How does a small protein hold on to a surface where greasy side chains sit right beside charged ones? It has to cover the first kind without leaving the second stranded, cut off from both water and a partner. That is the problem at our site, on a CoA-binding domain-containing protein from Bacilli, where methionine, leucine and phenylalanine on a helix adjoin loops carrying glutamine, aspartate and arginine.

Here is the target: MFENPNSEQMATILKGAKTIAVVGLSDQPDRESYAVAKEMQNRGYRIIPVNPNISSALGEKAYHSLQDIPDPYEIINVFRRSEALPAVVIEANATACPVIWAQQGVYNEEAAKLAEAAGKTMIMDRCIMVMHSLFVKGKA

And here is our starting design, a helical minibinder of 93 residues: QRMSPEAMLEMLKSLIEEGVESEEIQRDMLEAARWFKRFSGGRLTLKSLISFVRELQEFLRLRGGEAAERAIKMLDEFIEKLKKALAEEEAEQ

In silico complex, binder last:
């Protein structure tokens, strides 16, 4: 049975990261993925968009896939339907990135098994921005 | 009559405003609640709200102190209300 990392583990992940690859990042400011990614960018993270349907977002070039990204990233943040999460995890498992963070409302047990089998840390059904606010922001 | 998850979230915001003694901690908790509501997308559930309240308690534990402990106890009582509402919801299904 899948269980998310605890608050201390999530805080460690967030404090240790510099760059977040955001799968499903929209270039439209009114979309959830944009609002969350923009706020994380304001908090000091570099945001790399991964979305084959856009050319850029938040001042960064968008890539078609996780493997196209030439720079290191420590978190893959996923804004996709839960049914699409396993395919994203298979793609993520081919990268060096250690953490897959599926957004609030995104949950898939098969995806969790695939990530665990590849030695990746999986977080699901949690807003990265809210977790940062609670467990990182406001602490030095 | 059973309260909706949305009504329970508004009760939580009121409890934070009235029961969290530090203005800084109160502000942080209310900001987190606002974003939590925004990203629930109209599909807020009692289970997700219970999980969120427990995360607020963990935030309070990290701060420590007597005021934080009083706020944690206030939230324990609120969680019991949420659990009761969840049990009633499940019995009706």
């Amino acid at each position: 049975m899948f269980e998310n990392p605890n608050s201390e583990q999530m805080a460690t992940i967030l404090k240790g990261a510099k760059t977040i690859a955001v799968v499903g990042l929209s270039d439209q400011p009114d979309r959830e993925s944009y609002a969350v990614a923009k706020e994380m960018q304001n908090r000091g993270y570099r945001i790399i968009p991964v979305n084959p349907n856009i050319s850029s977002a938040l001042g960064e070039k968008a890539y078609h896939s996780l493997q196209d990204i030439p720079d290191p990233y420590e978190i893959i943040n996923v804004f996709r339907r839960s049914e699409a999460l396993p395919a994203v995890v298979i793609e993520a498992n081919a990268t060096a990135c250690p953490v897959i963070w599926a957004q609030q409302g995104v949950y898939n047990e098969e995806a969790a098994k695939l990530a665990e089998a590849a030695g990746k840390t999986m977080i699901m059904d949690r807003c990265i921005m809210v977790m940062h606010s609670l467990f990182v922001k406001g602490k030095a | 009559q059973r309260m909706s998850p949305e009504a329970m979230l508004e009760m939580l915001k009121s409890l934070i405003e009235e029961g969290v003694e530090s203005e800084e901690i109160q502000r942080d908790m209310l900001e987190a609640a606002r974003w939590f509501k925004r990203f629930s997308g109209g599909r807020l559930t009692l289970k997700s709200l219970i999980s969120f309240v427990r995360e607020l308690q963990e935030f309070l534990r990290l701060r420590g102190g007597e005021a934080a402990e009083r706020a944690i106890k206030m939230l324990d009582e609120f969680i019991e209300k949420l659990k009761k509402a969840l049990a009633e919801e499940e019995a009706e299904q």

Every structure and every effect you will meet is computed, from comparisons of predicted interfaces, and none is measured.

The binder faces the target with its second and third helices. In each round we make one or more substitutions in the best design so far, which I will call the reference, and compare the two.

We begin with F59M, on the binder's third helix, and predicted binding comes out about level with the reference. The phenylalanine rests against target L134, and so does the methionine. A flexible, sulfur-containing chain can apparently cover that leucine about as well as an aromatic ring. A tie does not change the reference, so F59 stays.

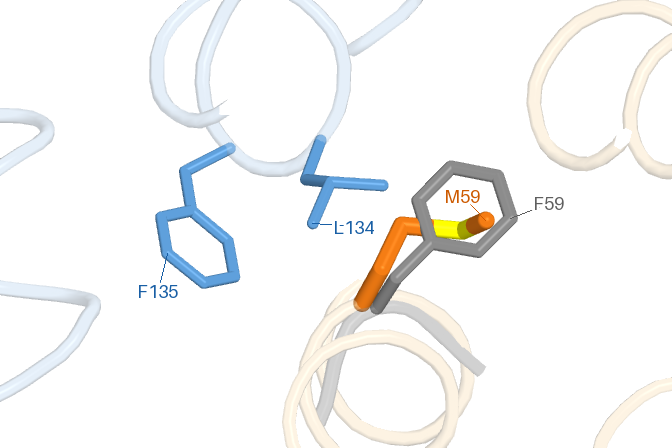
Binder substitution F59M, with the old side chain in gray, the new one in orange, and target L134 and F135 in blue. Here and below, any dashes link polar atoms that lie close in one sampled model; the text follows the consensus of the predictions, so the two can differ.

Round two pairs S40R with F59Y, which leaves us with a weaker predicted binder. S40, on the second helix, makes a hydrogen bond to target Q104, while F59 covers target L134. The variant has no reliable placement on the target, so I have no new contacts to describe. Arginine may be too long, or the tyrosine hydroxyl unwelcome, and this pair cannot tell us which.

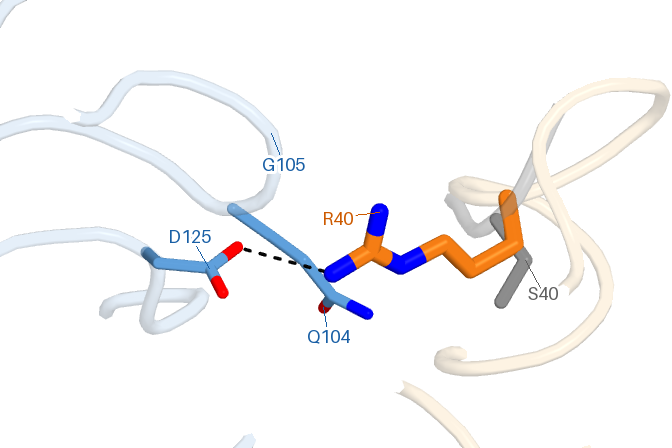
S40R on the binder, with target Q104, G105 and D125.

Next comes E55W, on the third helix, and the prediction is a setback. The glutamate forms a salt bridge with target R126 and also lies against target M131 and F135. Tryptophan might suit those last two, but it is bulky and offers the arginine no negative charge. With the variant's pose uncertain, the missing charge is only a plausible explanation.

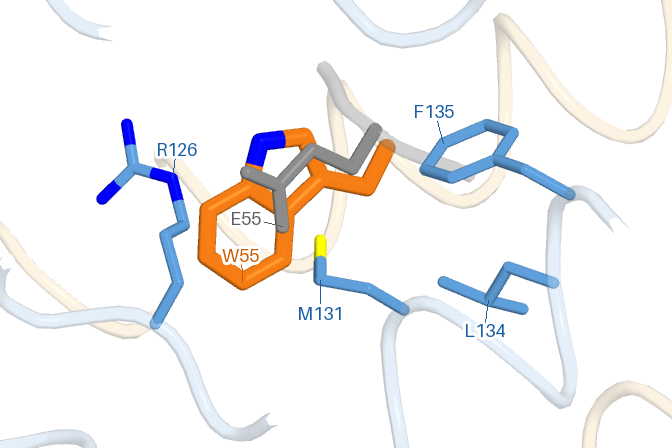
E55W on the binder, among target R126, M131, L134 and F135.

When we turn to W35I with F39K, both on the second helix, modelled binding suffers badly. In the reference, W35 leans on target M129, and F39 nestles among target E32, V36, C127 and M129. You could imagine lysine pairing with E32, but no convincing complex emerges. I infer that losing both rings, while putting a charge among mostly nonpolar neighbours, undermines this patch.

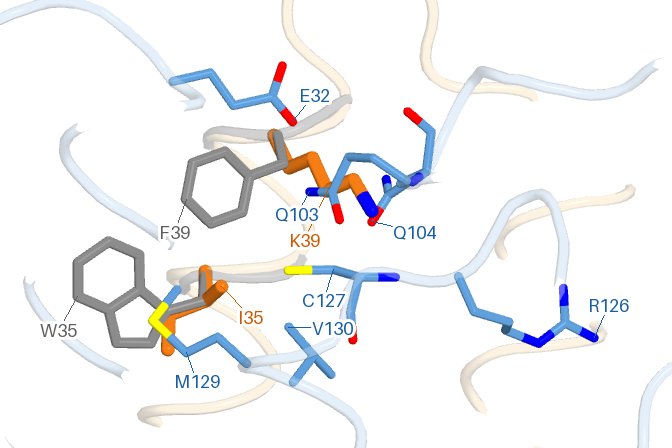
W35I and F39K laid onto the earlier design's pose, with target residues including E32, C127 and M129.

Round five examines E31P, and the computed result is a large loss relative to the reference. Binder E31 makes a salt bridge with target K137, and the variant cannot be placed with confidence. Proline removes that charge, and it also lacks the backbone amide hydrogen that a helix relies on. The damage may therefore extend to the shape of the second helix itself.

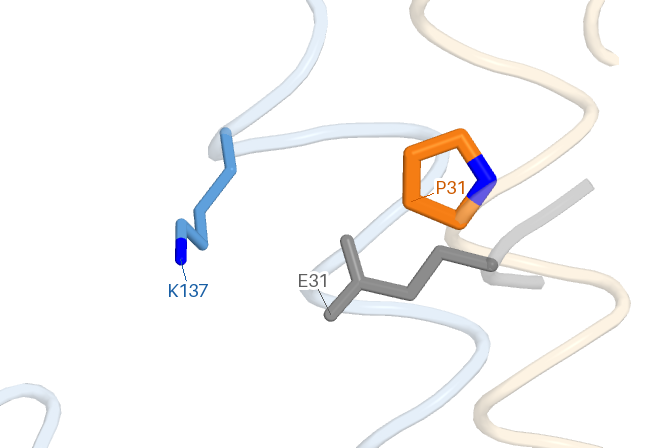
E31P on the binder, beside target K137.

S40Y, on its own, leaves the design a far weaker binder in the prediction. We have exchanged the small serine that hydrogen-bonds to target Q104 for a large ring, and the docking becomes uncertain. Tyrosine still has a hydroxyl, but holds it much farther from the backbone. Together with the earlier arginine variant, this suggests there is little room at position 40.

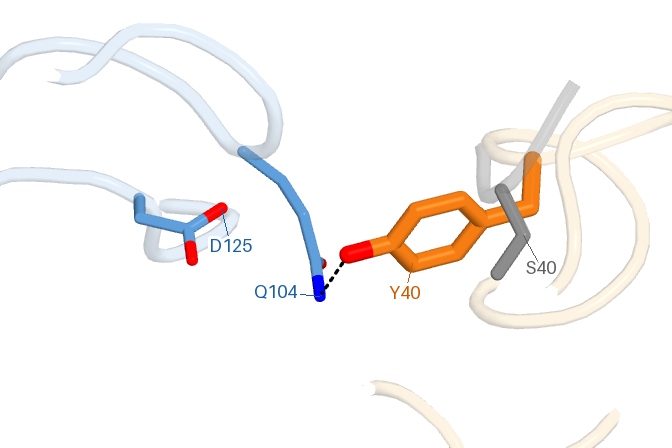
S40Y on the binder, with target Q104 and D125.

For round seven, E55D, the summary is a large predicted improvement. Aspartate keeps the salt bridge to target R126 and still touches target M131 and F135. The partners are the same, so they alone do not explain the gain. Perhaps a chain shorter by one methylene positions the charge better, or has less freedom to lose on binding. The D55 design becomes our reference.

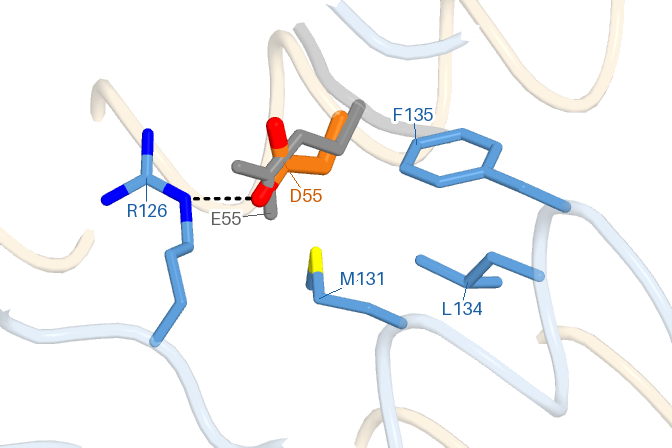
E55D on the binder, with target R126, M131, L134 and F135.

With D55P and F59W together, predicted binding suffers severely. The reference uses these positions to pair with target R126 and to cover target L134, whereas the variant finds no dependable pose. Proline deletes the acid and may distort the third helix, and tryptophan adds bulk one turn along. Either could be responsible.

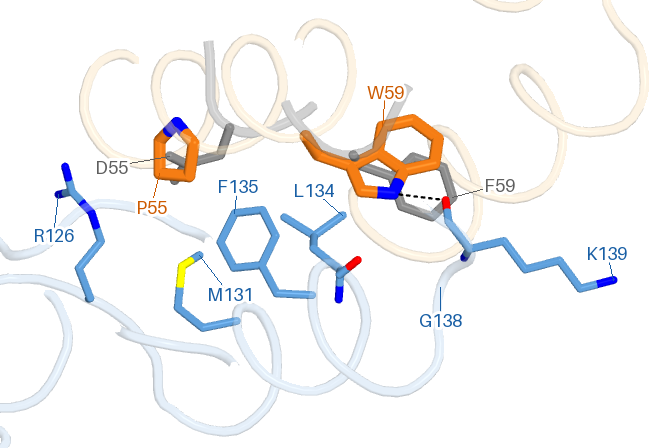
D55P and F59W on the binder, with target residues including R126, M131, L134 and F135.

Now we examine F39Y with F59I, and computed binding falls far below the reference. F39 ordinarily sits among target E32, V36, C127 and M129, where an added hydroxyl might be hard to accommodate. Isoleucine, branched close to the backbone, might fit target L134 less well than F59 does. Both ideas remain conjecture, because the substitutions arrive together and the new geometry is unresolved.

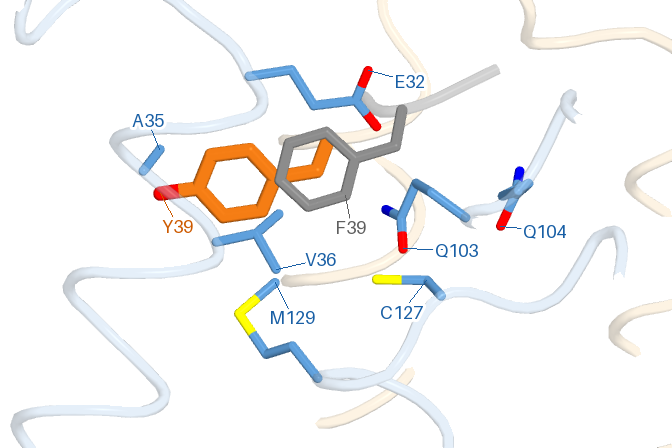
F39Y on the binder, with target residues including E32, V36, C127 and M129.

Round ten, E58I with F59W, leaves a binder expected to be much weaker. In the reference, E58 touches target S7 and F135, next to F59 on target L134. The variant gives no trustworthy arrangement to inspect. Both designs with W59 have now fared badly, which makes me suspect its size, though each carries another substitution that could account for the loss.

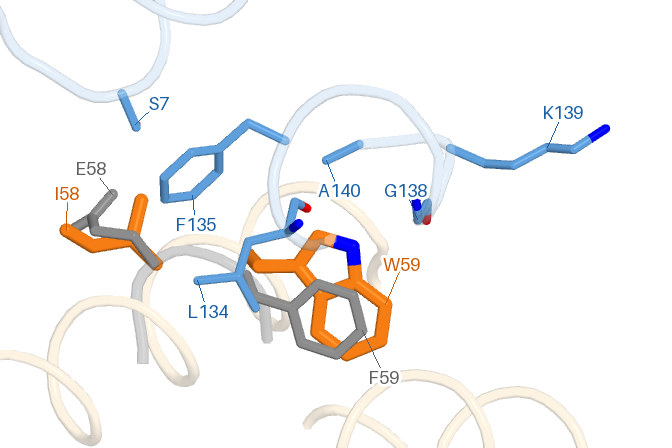
E58I and F59W on the binder, with target residues including S7, L134 and F135.

Our summary for S51D, on the third helix, is an essentially neutral change in predicted binding. Serine only grazes target R126, while aspartate settles against it and forms a salt bridge. But the new carboxylate also comes close to target D125, another negative charge. Attraction and repulsion may roughly cancel, so it pays to check the neighbours of any charge you pair with. The reference keeps S51.

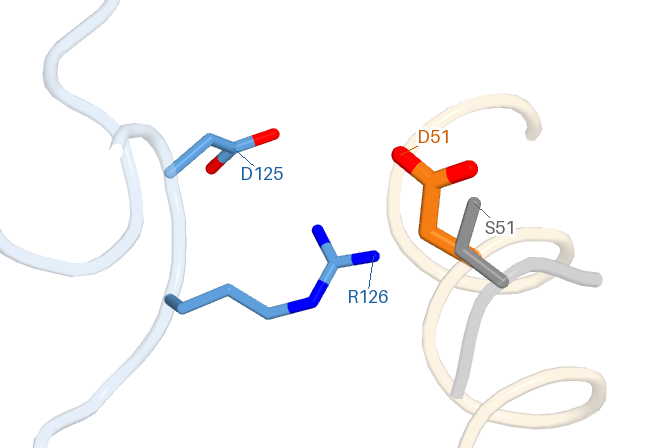
S51D on the binder, beside target D125 and R126.

As for D55K with R63K, modelled binding drops sharply. Binder R63 only brushes target G138, and lysine preserves its charge. At position 55, however, a positive side chain replaces the acid that pairs with the positive target R126. That reversal is the likelier culprit, although it is not tested alone and there is no credible pose to confirm it.

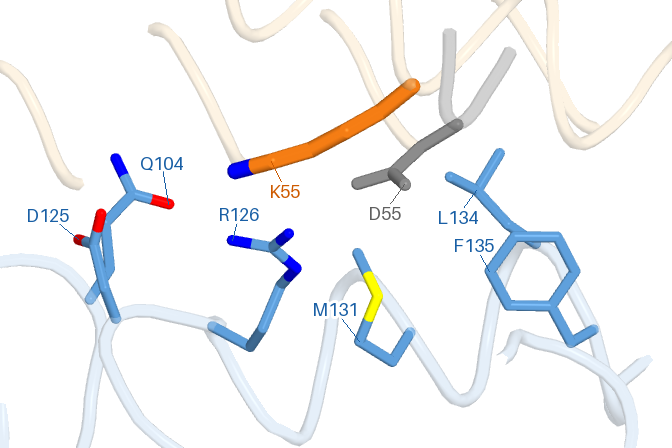
D55K on the binder, with target residues including D125, R126, M131 and F135.

Round thirteen looks at D55E with F59Y, and the prediction is a large loss against the reference. Glutamate still bridges to target R126 and touches target M131, but the contact with target F135 is gone. Tyrosine stays on target L134. We have already seen glutamate trail aspartate when that is the only difference, so the reversal probably explains much of this. The tyrosine's share is unknown.

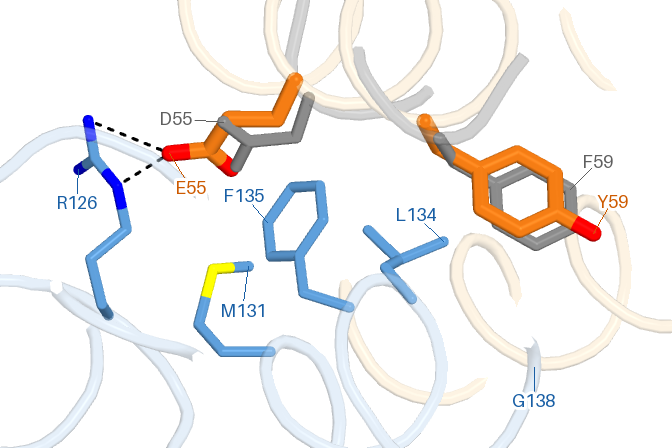
D55E and F59Y on the binder, with target R126, M131, L134, F135 and G138.

F59V alone makes for a far weaker predicted binder. Valine keeps the contact with target L134 and even adds target F135, so the list of partners does not account for the result. Recall that methionine is tolerated here. My inference is that position 59 needs a longer nonpolar chain, or one more comfortable in a helix than the short, branched valine.

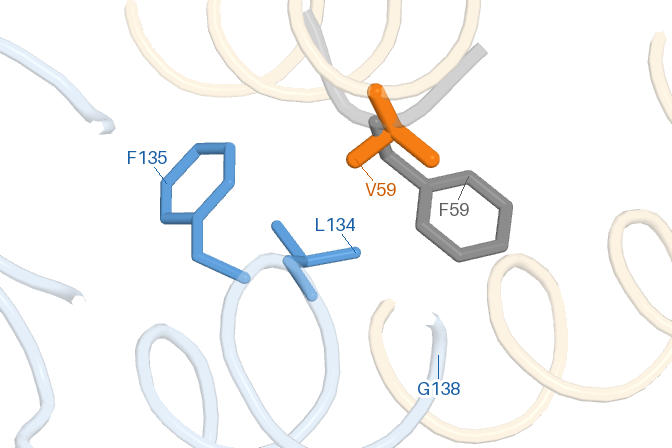
F59V on the binder, with target L134, F135 and G138.

The verdict on A32S with F52V is a major computed setback. Serine, on the second helix, still meets target L134 as alanine did. On the third helix, valine loses the faint contact that F52 has with target V130. Farther away, target Q104 loses both its backbone hydrogen bond with binder F36 and its hydrogen bond with binder S40. A smaller residue at 52, or a more polar one at 32, may shift how the helices sit.

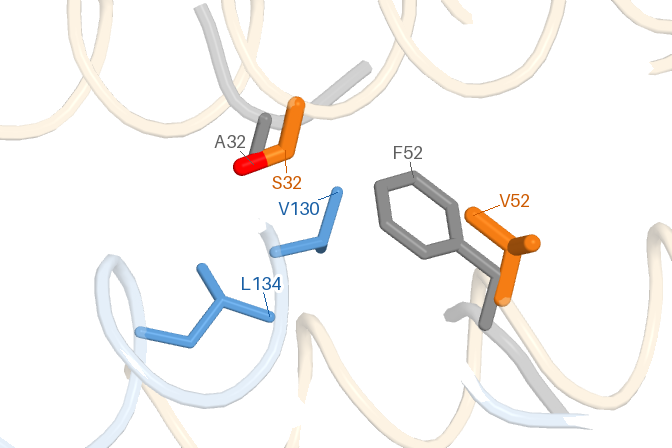
A32S and F52V on the binder, with target V130 and L134.

In the case of F59M with E77K, predicted binding is essentially unaffected. Methionine covers target L134 and this time reaches target F135 as well. Position 77, on the binder's fourth helix, makes no lasting contact with the target as either glutamate or lysine. This agrees with our first round, where methionine stands in for the ring without an advantage. Neither substitution is carried forward.

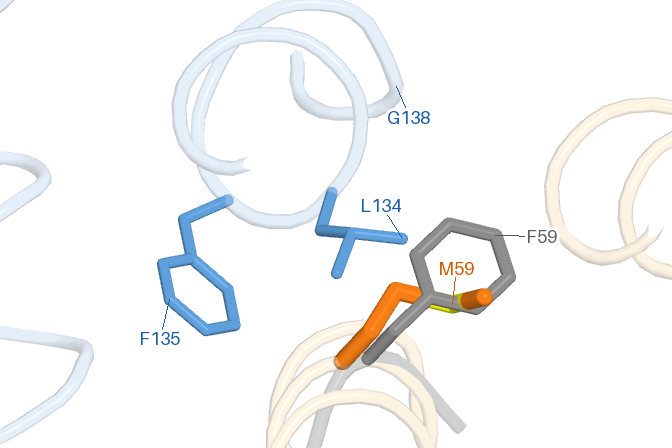
F59M on the binder, with target L134, F135 and G138.

We then examine R38I with S51D, and the modelled result is a loss relative to the reference. D51 again forms its salt bridge with target R126, close to target D125. On the second helix, R38 lightly touches target A35, and isoleucine has no steady partner. Since S51D alone is neutral, suspicion falls on R38I, though so faint a contact hardly explains the loss.

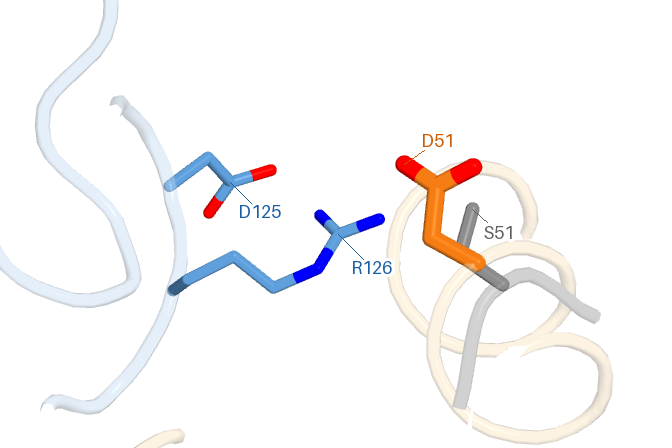
S51D on the binder, shown with target D125 and R126.

Round eighteen combines R43K with S51D, and leaves us with a stronger predicted binder. D51 once more pairs with target R126 near target D125. R43, in a binder loop, skims target Q104 and G105, whereas lysine makes no persistent contact, and the hydrogen bond from binder S40 to target Q104 disappears. Because S51D alone is a tie, R43K appears to help in its company, for reasons the contacts do not reveal. Both substitutions enter the reference.

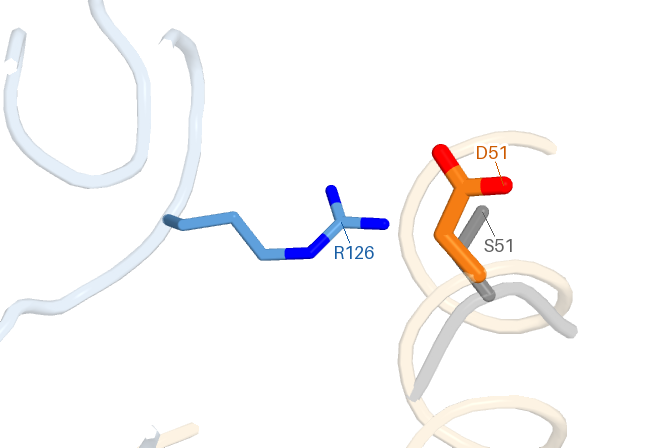
S51D on the binder, next to target R126.

That design is our best overall. It carries R43K, S51D and E55D, its interface is confidently modelled, and it is predicted to bind far better than the starting design.

Here is its sequence: QRMSPEAMLEMLKSLIEEGVESEEIQRDMLEAARWFKRFSGGKLTLKSLIDFVRDLQEFLRLRGGEAAERAIKMLDEFIEKLKKALAEEEAEQ

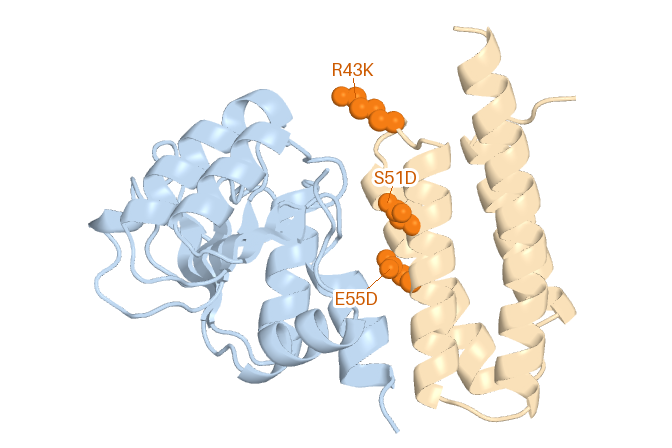
The whole final complex, with the target in pale blue, the binder in pale orange, and the side chains from R43K, S51D and E55D as orange spheres.

So what does this target want from a binder? The predictions favor a nonpolar face spread across two helices. On the binder's second helix, W35 and F39 cover target M129, with F39 also reaching target E32, V36 and C127, while F36 lies against target Q104 and shares a backbone hydrogen bond with it. Binder A32, L56 and F59 gather around target L134. Binder E58 and L62 meet target F135, and E58 also hydrogen-bonds to target S7. At position 59, phenylalanine and methionine serve about equally, and valine does much worse.

Beside that face, the predictions favor short acids directed at target R126. Aspartate at binder position 55 is the clearest single gain. Aspartate at 51 adds a salt bridge but must live beside target D125, and it comes out ahead only together with lysine at 43.

They disfavor proline in the contacting helices and bulky residues at binder positions 40 and 55. From paired substitutions, and so with less certainty, they also argue against a positive charge at 39 or 55, against giving up the rings at 35, 39 and 52, and against isoleucine at 38. For the best predicted binding, keep the nonpolar face intact, keep position 40 small, and offer the target's arginine an aspartate from position 55.